# Editing a nanobody against an HD domain-containing protein

The starting design was a nanobody set against a largely helical surface of an HD domain-containing protein from Clupeocephala. All structures and binding outcomes here came from a prediction model, and none was measured.

Target: MKRLQVEHAPHCSHEAKLVKLADKLYNLRDLNRCTPVGWTAERVQDYFIWASEVVKGLRGTNPALEEKLDQLFQQRNVHI

Starting nanobody: QVQLVESGGSLVQPGGSLRLSCAASGRTDSLNTMGWFRQAPGKEREFVAAIDLALGWTNYADSAKGRFTLSRDNTKNTVYLQMNSLKPDDTAVYYCAAARGVMGVYVEERVDYWGQGTQVTVSS

Co-folded model of the target and the binder:
């Protein structure tokens, strides 16, 4: 299930890749601002790691969005 | 867009069990969370349970912990709410909820898509 977004990311259209980048950026900023009820710091870190794997399949789509995402990954020590 | 279809609501005796289903169709690849809210007569709609579609983590309202289990179908965006040890206080319309945001299903205002609801009645 979760691996499907990772596997599908490189194969979707350019417009779909832009939407996926924007969605990841929005969600990761949201997690830095507040934590969903019942989430632990480990759960937040796992989400960032998963998101970085999805974003690897979206590289080359939009440098500005990718740079913003990379800043969020670096802040969390997530391997890009 | 996304359509949510609930099923499984019924009349059940106290102590009984029910399994609710919610199937998401349409543009589901952008969904990040799915879950359930409920609304009893005369009360505000309240959070029951949520599942994160990225990693499969579940979270429950205090009233549901230990009695309800949220799970999903690995092959599509379908979630199930297994409700055990039902009490009269669980009587409500149960709504499937979905959101593109990671916070969405935990906050009613941020839910992007709602189902029409399925009635659960717990009564002798």
């Amino acid at each position: 299930m979760k691996r499907l977004q990772v596997e599908h990311a490189p194969h979707c259209s350019h417009e779909a890749k832009l939407v996926k980048l924007a969605d990841k950026l929005y969600n990761l900023r949201d997690l830095n601002r507040c934590t969903p009820v019942g989430w632990t710091a480990e759960r937040v870190q796992d989400y960032f790691i998963w998101a970085s794997e999805v974003v690897k399949g979206l590289r080359g789509t939009n440098p500005a969005l990718e740079e913003k995402l990379d800043q969020l990954f670096q802040q969390r020590n997530v391997h890009i | 867009q996304v359509q949510l279809v609930e099923s499984g609501g019924s009349l059940v005796q106290p102590g009984g069990s029910l399994r609710l289903s919610c199937a998401a169709s349409g543009r589901t690849d952008s969904l990040n969370t799915m879950g359930w809210f409920r609304q009893a007569p005369g009360k505000e709609r309240e959070f029951v349970a949520a599942i994160d579609l990225a990693l499969g983590w579940t979270n429950y309202a205090d009233s549901a912990k230990g009695r309800f289990t949220l799970s999903r179908d690995n092959t599509k965006n379908t979630v199930y709410l297994q409700m055990n040890s039902l009490k009269p206080d669980d009587t409500a319309v149960y709504y499937c909820a979905a959101a593109r945001g990671v916070m969405g299903v935990y906050v009613e205002e941020r839910v992007d898509y709602w189902g029409q609801g399925t009635q659960v009645t717990v009564s002798s």

Residues are numbered sequentially along each chain, without an antibody numbering scheme. The binder's CDR2 lay against the target's aromatic W39, Y47 and W50. Its CDR3 ran from the target's N27 to the loop around P36, with binder R110 pairing with target D30. In CDR1, D29 formed a salt bridge with target K20, and N32 hydrogen-bonded to target Y47. Each trial was made on the best design so far, called the working design.

## Trial 1: W57R

Computed binding went down with W57R in CDR2. The tryptophan had rested against target R43, and the variant could not be placed reliably. Putting a second positive charge beside that arginine may have been unfavorable.

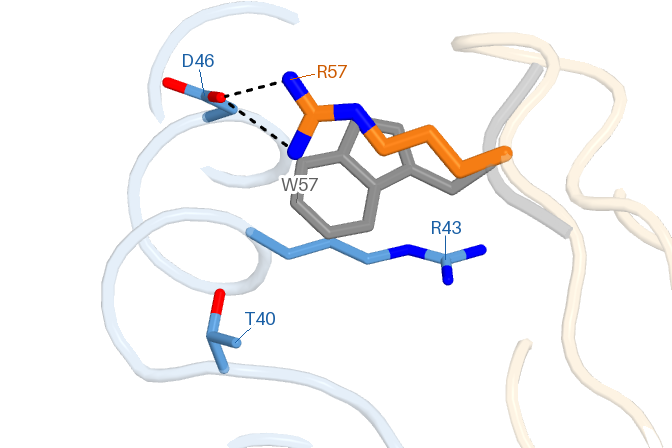
W57R is shown near target T40, R43 and D46, with the old side chain gray, the new one orange and target residues blue. Here and below, any dashes link polar atoms that lie close in one sampled model; some don't hold up in repeat predictions, and the text doesn't count them.

## Trial 2: D52R

D52R, also in CDR2, sent computed binding sharply down. The aspartate had touched target W39, and the model found no convincing pose with arginine. A long, charged side chain probably fitted poorly against this aromatic surface.

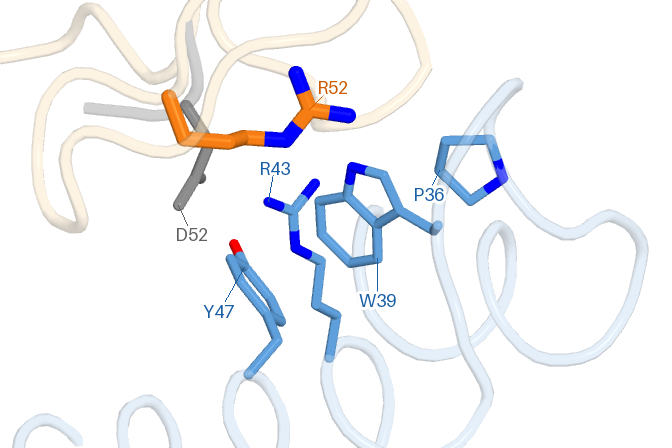
D52R is shown with target P36, W39, R43 and Y47.

## Trial 3: V102M

With V102M in CDR3, computed binding fell. The valine had nestled against target N27, L31 and Y47, its backbone hydrogen-bonding to N27. Methionine is also hydrophobic, but its placement was too uncertain to explain the loss.

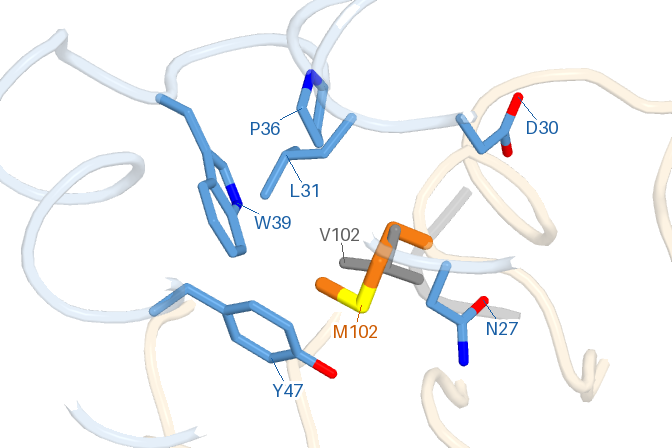
V102M appears among target N27, D30, L31, P36, W39 and Y47.

## Trial 4: L55P

The CDR2 edit L55P lowered computed binding. Leucine had touched target K2, D46, Y47 and W50 and made a backbone hydrogen bond to K2. No dependable pose emerged with proline, which has less reach, lacks a backbone NH and may have distorted the loop.

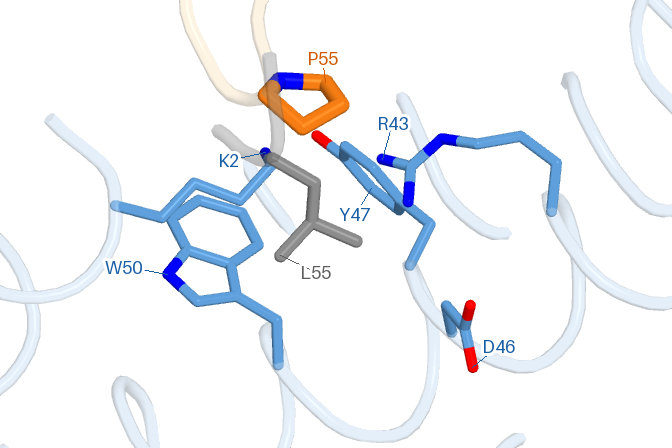
L55P is drawn beside target K2, R43, D46, Y47 and W50.

## Trial 5: A54P and G101Y

Computed binding went up when A54P in CDR2 was combined with G101Y in CDR3, and both entered the working design. Alanine had touched target Y47 and W50; proline kept W50 and gained a backbone hydrogen bond with target K2. Glycine had only grazed target Y26 and N27, whereas tyrosine lay against both and hydrogen-bonded to target D23.

A few contacts elsewhere lapsed, including binder N59's hydrogen bond to target W39. Filling empty space and stiffening a loop could both have helped, but neither edit was tested alone.

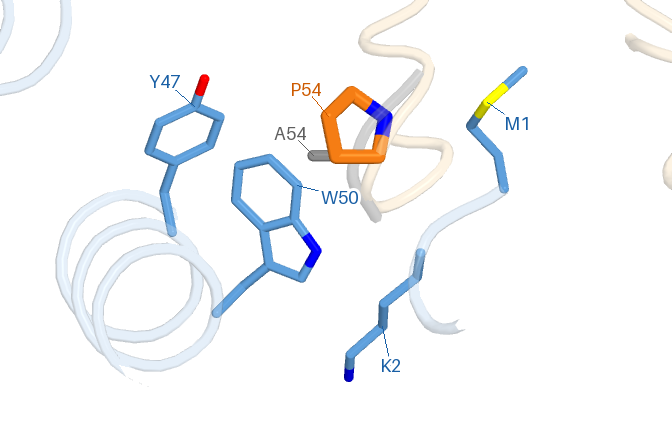
A54P is shown with target M1, K2, Y47 and W50.

## Trial 6: V102L

V102L brought computed binding far down. Valine had been touching target N27, P36, W39 and Y47, and the leucine variant had no trustworthy pose. The extra carbon may have been hard to accommodate in this particular design.

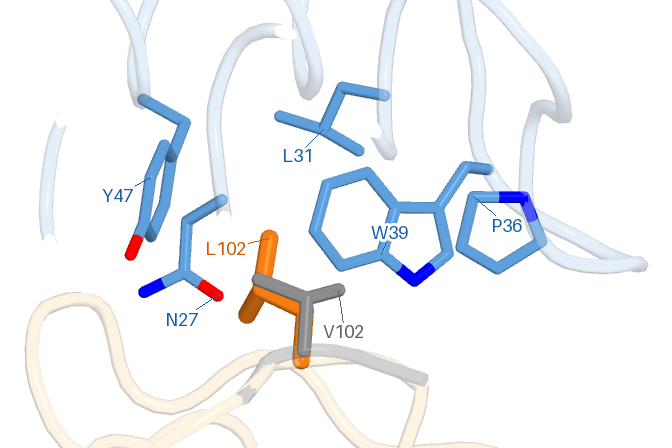
V102L appears among target N27, L31, P36, W39 and Y47.

## Trial 7: P54Y and W57K

Pairing P54Y with W57K caused a large drop in computed binding. Proline had met target W50, while tryptophan had spanned target W39, R43 and D46. The resulting complex was too uncertain to interpret, although lysine, like arginine earlier, replaced a broad ring with a positive charge near R43.

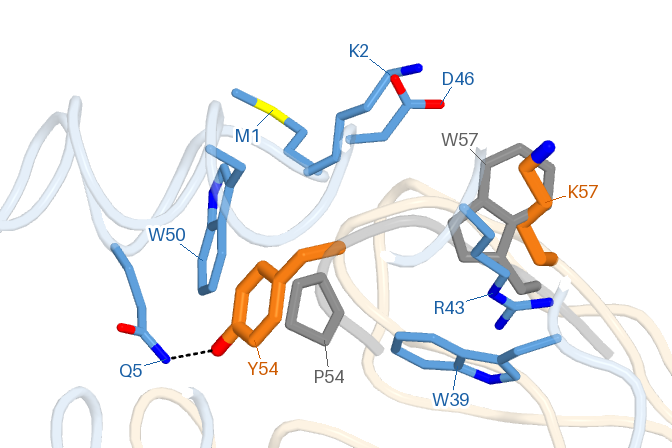
P54Y and W57K are drawn with target M1, K2, Q5, W39, R43, D46 and W50.

## Trial 8: D52L

Computed binding rose steeply with D52L, which was carried forward. Leucine touched the same target residues as aspartate, W39 and Y47. The likely gain was chemical: burying a charge against aromatic rings costs hydration, whereas burying leucine is favorable. That reading also fits the earlier result with arginine.

Nearby, binder W57 reached target Y47, binder N59 regained its bond to target W39, and framework F47 met target V37. The rise came despite CDR1 losing its salt bridge and hydrogen bond.

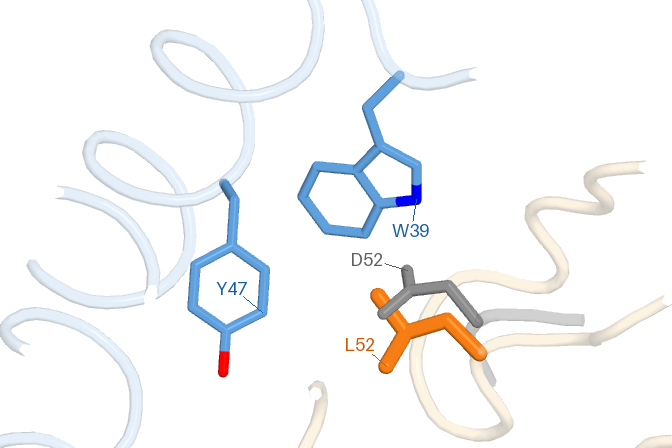
D52L is shown with target W39 and Y47.

## Trial 9: P54S and W57F

P54S with W57F drove computed binding down a long way. Serine kept proline's contact with target W50 and restored a backbone bond with target K2. Phenylalanine retained target W39 and R43 but lost D46 and Y47, and several binder contacts with the target's loop disappeared. The smaller ring, a looser CDR2 or both may have been responsible.

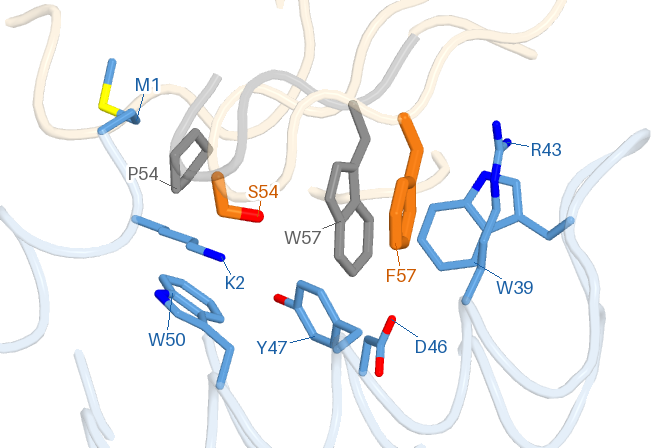
W57F and P54S appear with target M1, K2, W39, R43, D46, Y47 and W50.

## Trial 10: N32E, V102L, Y106D and E109S

Together, N32E in CDR1 and V102L, Y106D and E109S in CDR3 raised computed binding, and all four joined the working design. Asparagine had only brushed target N27; glutamate formed a salt bridge with target K24 and a hydrogen bond to target Y47. Leucine kept valine's contacts and added target L31.

Y106D gave up contacts with target P36, V37 and W39, leaving aspartate hardly touching target R33. Position 109 made no lasting contact before or after. Elsewhere, binder G104 gained a backbone hydrogen bond with target V37.

No single edit could be credited. Since V102L alone had been strongly unfavorable in trial 6, its effect apparently depended on its neighbors, perhaps L52 or the removal of bulky Y106.

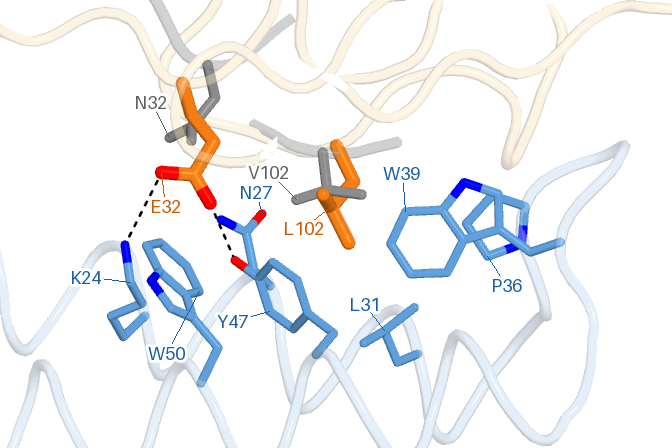
V102L and N32E are shown with target K24, N27, L31, P36, W39, Y47 and W50.

## Trial 11: P54S and L55V

Computed binding declined with P54S and L55V. Both positions still touched target W50, but binder W57 lost target W39. Smaller side chains may have supported CDR2 less well, though the contacts gave little further explanation.

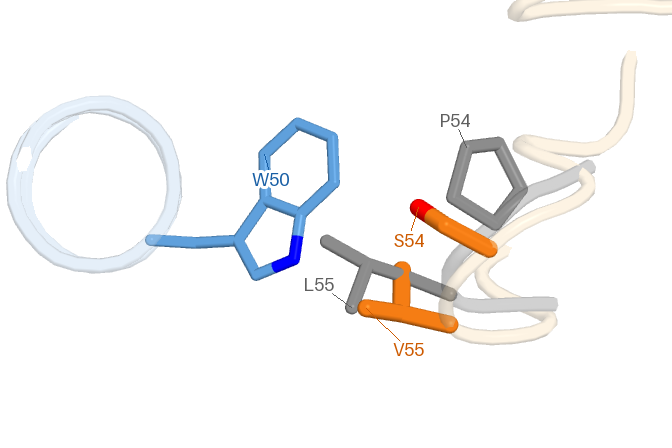
P54S and L55V are drawn beside target W50.

## Trial 12: L102R and D106Y

A steep fall in computed binding followed L102R and D106Y. Arginine formed a salt bridge with target D30 but gave up leucine's contacts with target W39 and Y47 and its backbone bond to N27. Tyrosine reached target P36, while binder G104 lost its bond to target V37. The new charge pair apparently could not make up for the losses.

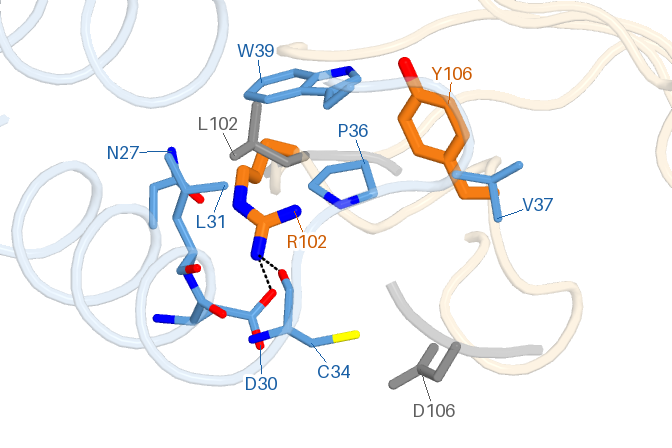
L102R and D106Y appear with target N27, D30, L31, C34, P36, V37 and W39.

## Trial 13: G104D and V105R

G104D and V105R in CDR3 took computed binding down. Aspartate touched target P36 and V37 and bonded to V37's backbone, replacing glycine's backbone-to-backbone bond. Arginine touched V37 where valine had touched P36. Two charges probably suited this nonpolar stretch poorly.

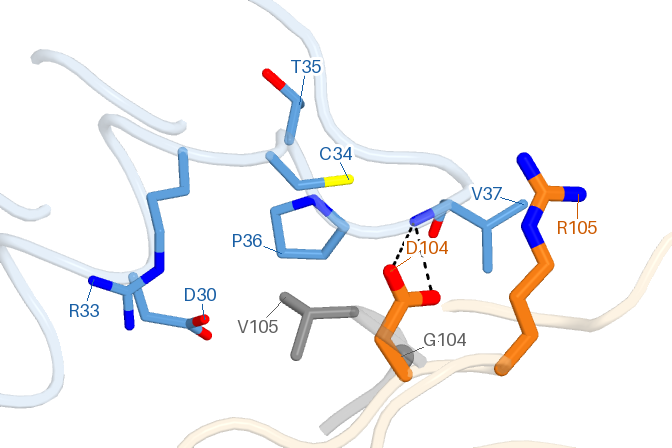
G104D and V105R are shown with target D30, R33, C34, T35, P36 and V37.

## Trial 14: R100D

Computed binding went down on making R100D in CDR3. Arginine had supplied a salt bridge to target D23 and a backbone bond to target N27; aspartate held no stable contact. Reversing the charge near D23 plausibly turned attraction into repulsion.

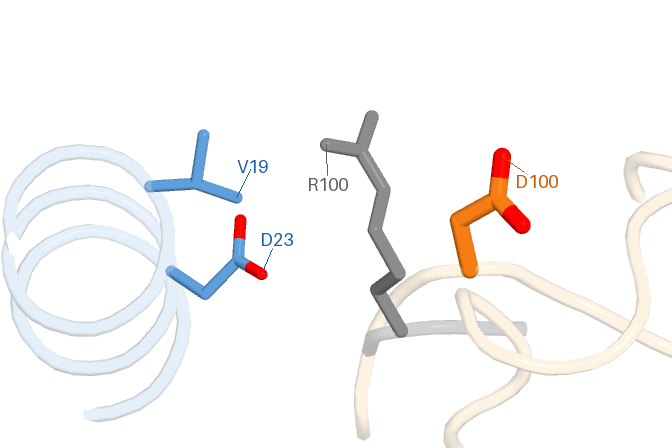
R100D is drawn with target V19 and D23.

## Trial 15: L55I, N59K, L102W and V105K

The combination of L55I, N59K, L102W and V105K cut computed binding heavily. The original residues had engaged target W50, the V37 backbone, the patch around L31, and P36, respectively. Without a credible new pose, crowding by tryptophan and the two added charges remained only possible causes.

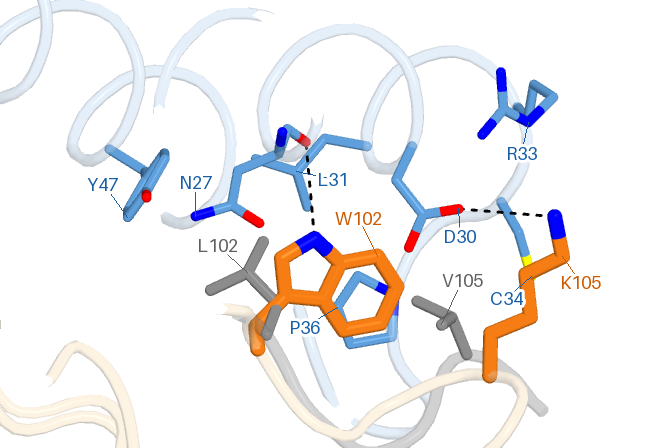
L102W and V105K appear with target N27, D30, L31, R33, C34, P36 and Y47.

## Trial 16: R100L and L102Y

With R100L and L102Y, computed binding dropped markedly. Leucine at 100 lost arginine's hold on target D23. Tyrosine at 102 merely skimmed target Y26 and N27, abandoning L31, W39 and Y47, and binder G104 lost its bond to target V37. CDR3 seemed to have lost several anchors at once.

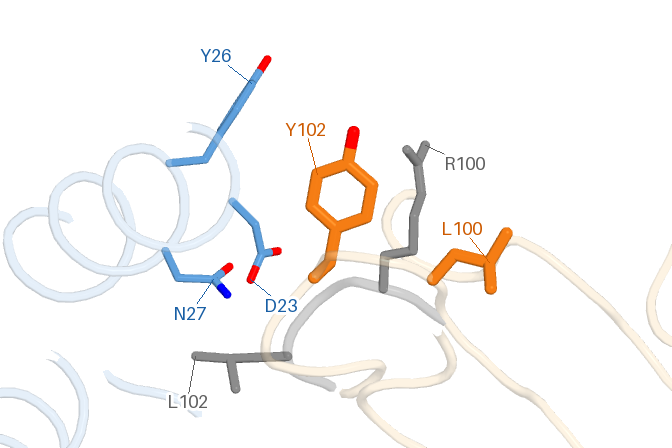
L102Y and R100L are shown near target D23, Y26 and N27, with the old binder laid onto the new pose.

## What this target wants from a binder

The best design came from trial 10 and carried N32E, D52L, A54P, G101Y, V102L, Y106D and E109S. Its computed binding was far above the start's, and its interface was confidently modelled.

Final nanobody: QVQLVESGGSLVQPGGSLRLSCAASGRTDSLETMGWFRQAPGKEREFVAAILLPLGWTNYADSAKGRFTLSRDNTKNTVYLQMNSLKPDDTAVYYCAAARYLMGVDVESRVDYWGQGTQVTVSS

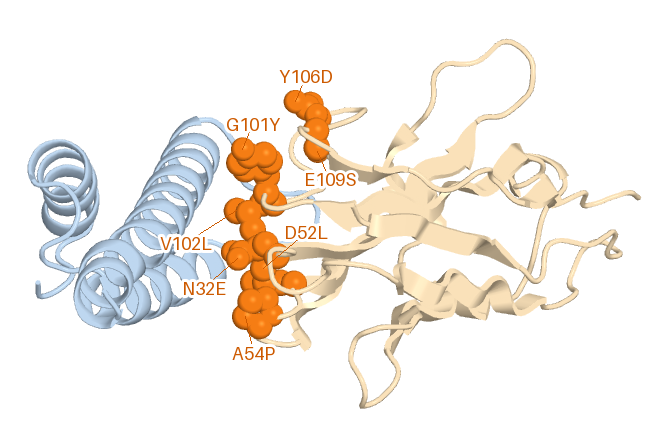
The whole final complex is shown with the target pale blue, the binder pale orange and side chains that differ from the start as orange spheres.

The predictions favored a hydrophobic center against target W39, Y47 and W50. Binder L52 had the clearest support, alongside the broad ring of W57 and the P54 and L55 pair. Position 102 suited a modest aliphatic side chain, with leucine favored only in the later context.

Around that center, the favored design matched charges: binder R100 with target D23, E32 with target K24, and R110 with target D30. Binder Y101 covered target D23 and Y26, while N59, G104 and V105 held the target's loop at P36 and V37. Of these outer positions, only R100 was tested alone.

The predictions argued against charge at binder position 52, smaller or positive residues at 57, proline at 55 and loss of the arginine at 100. Designs with aromatic or charged residues at 102, or charges at 104 and 105, also fared worse, though always with several edits at once.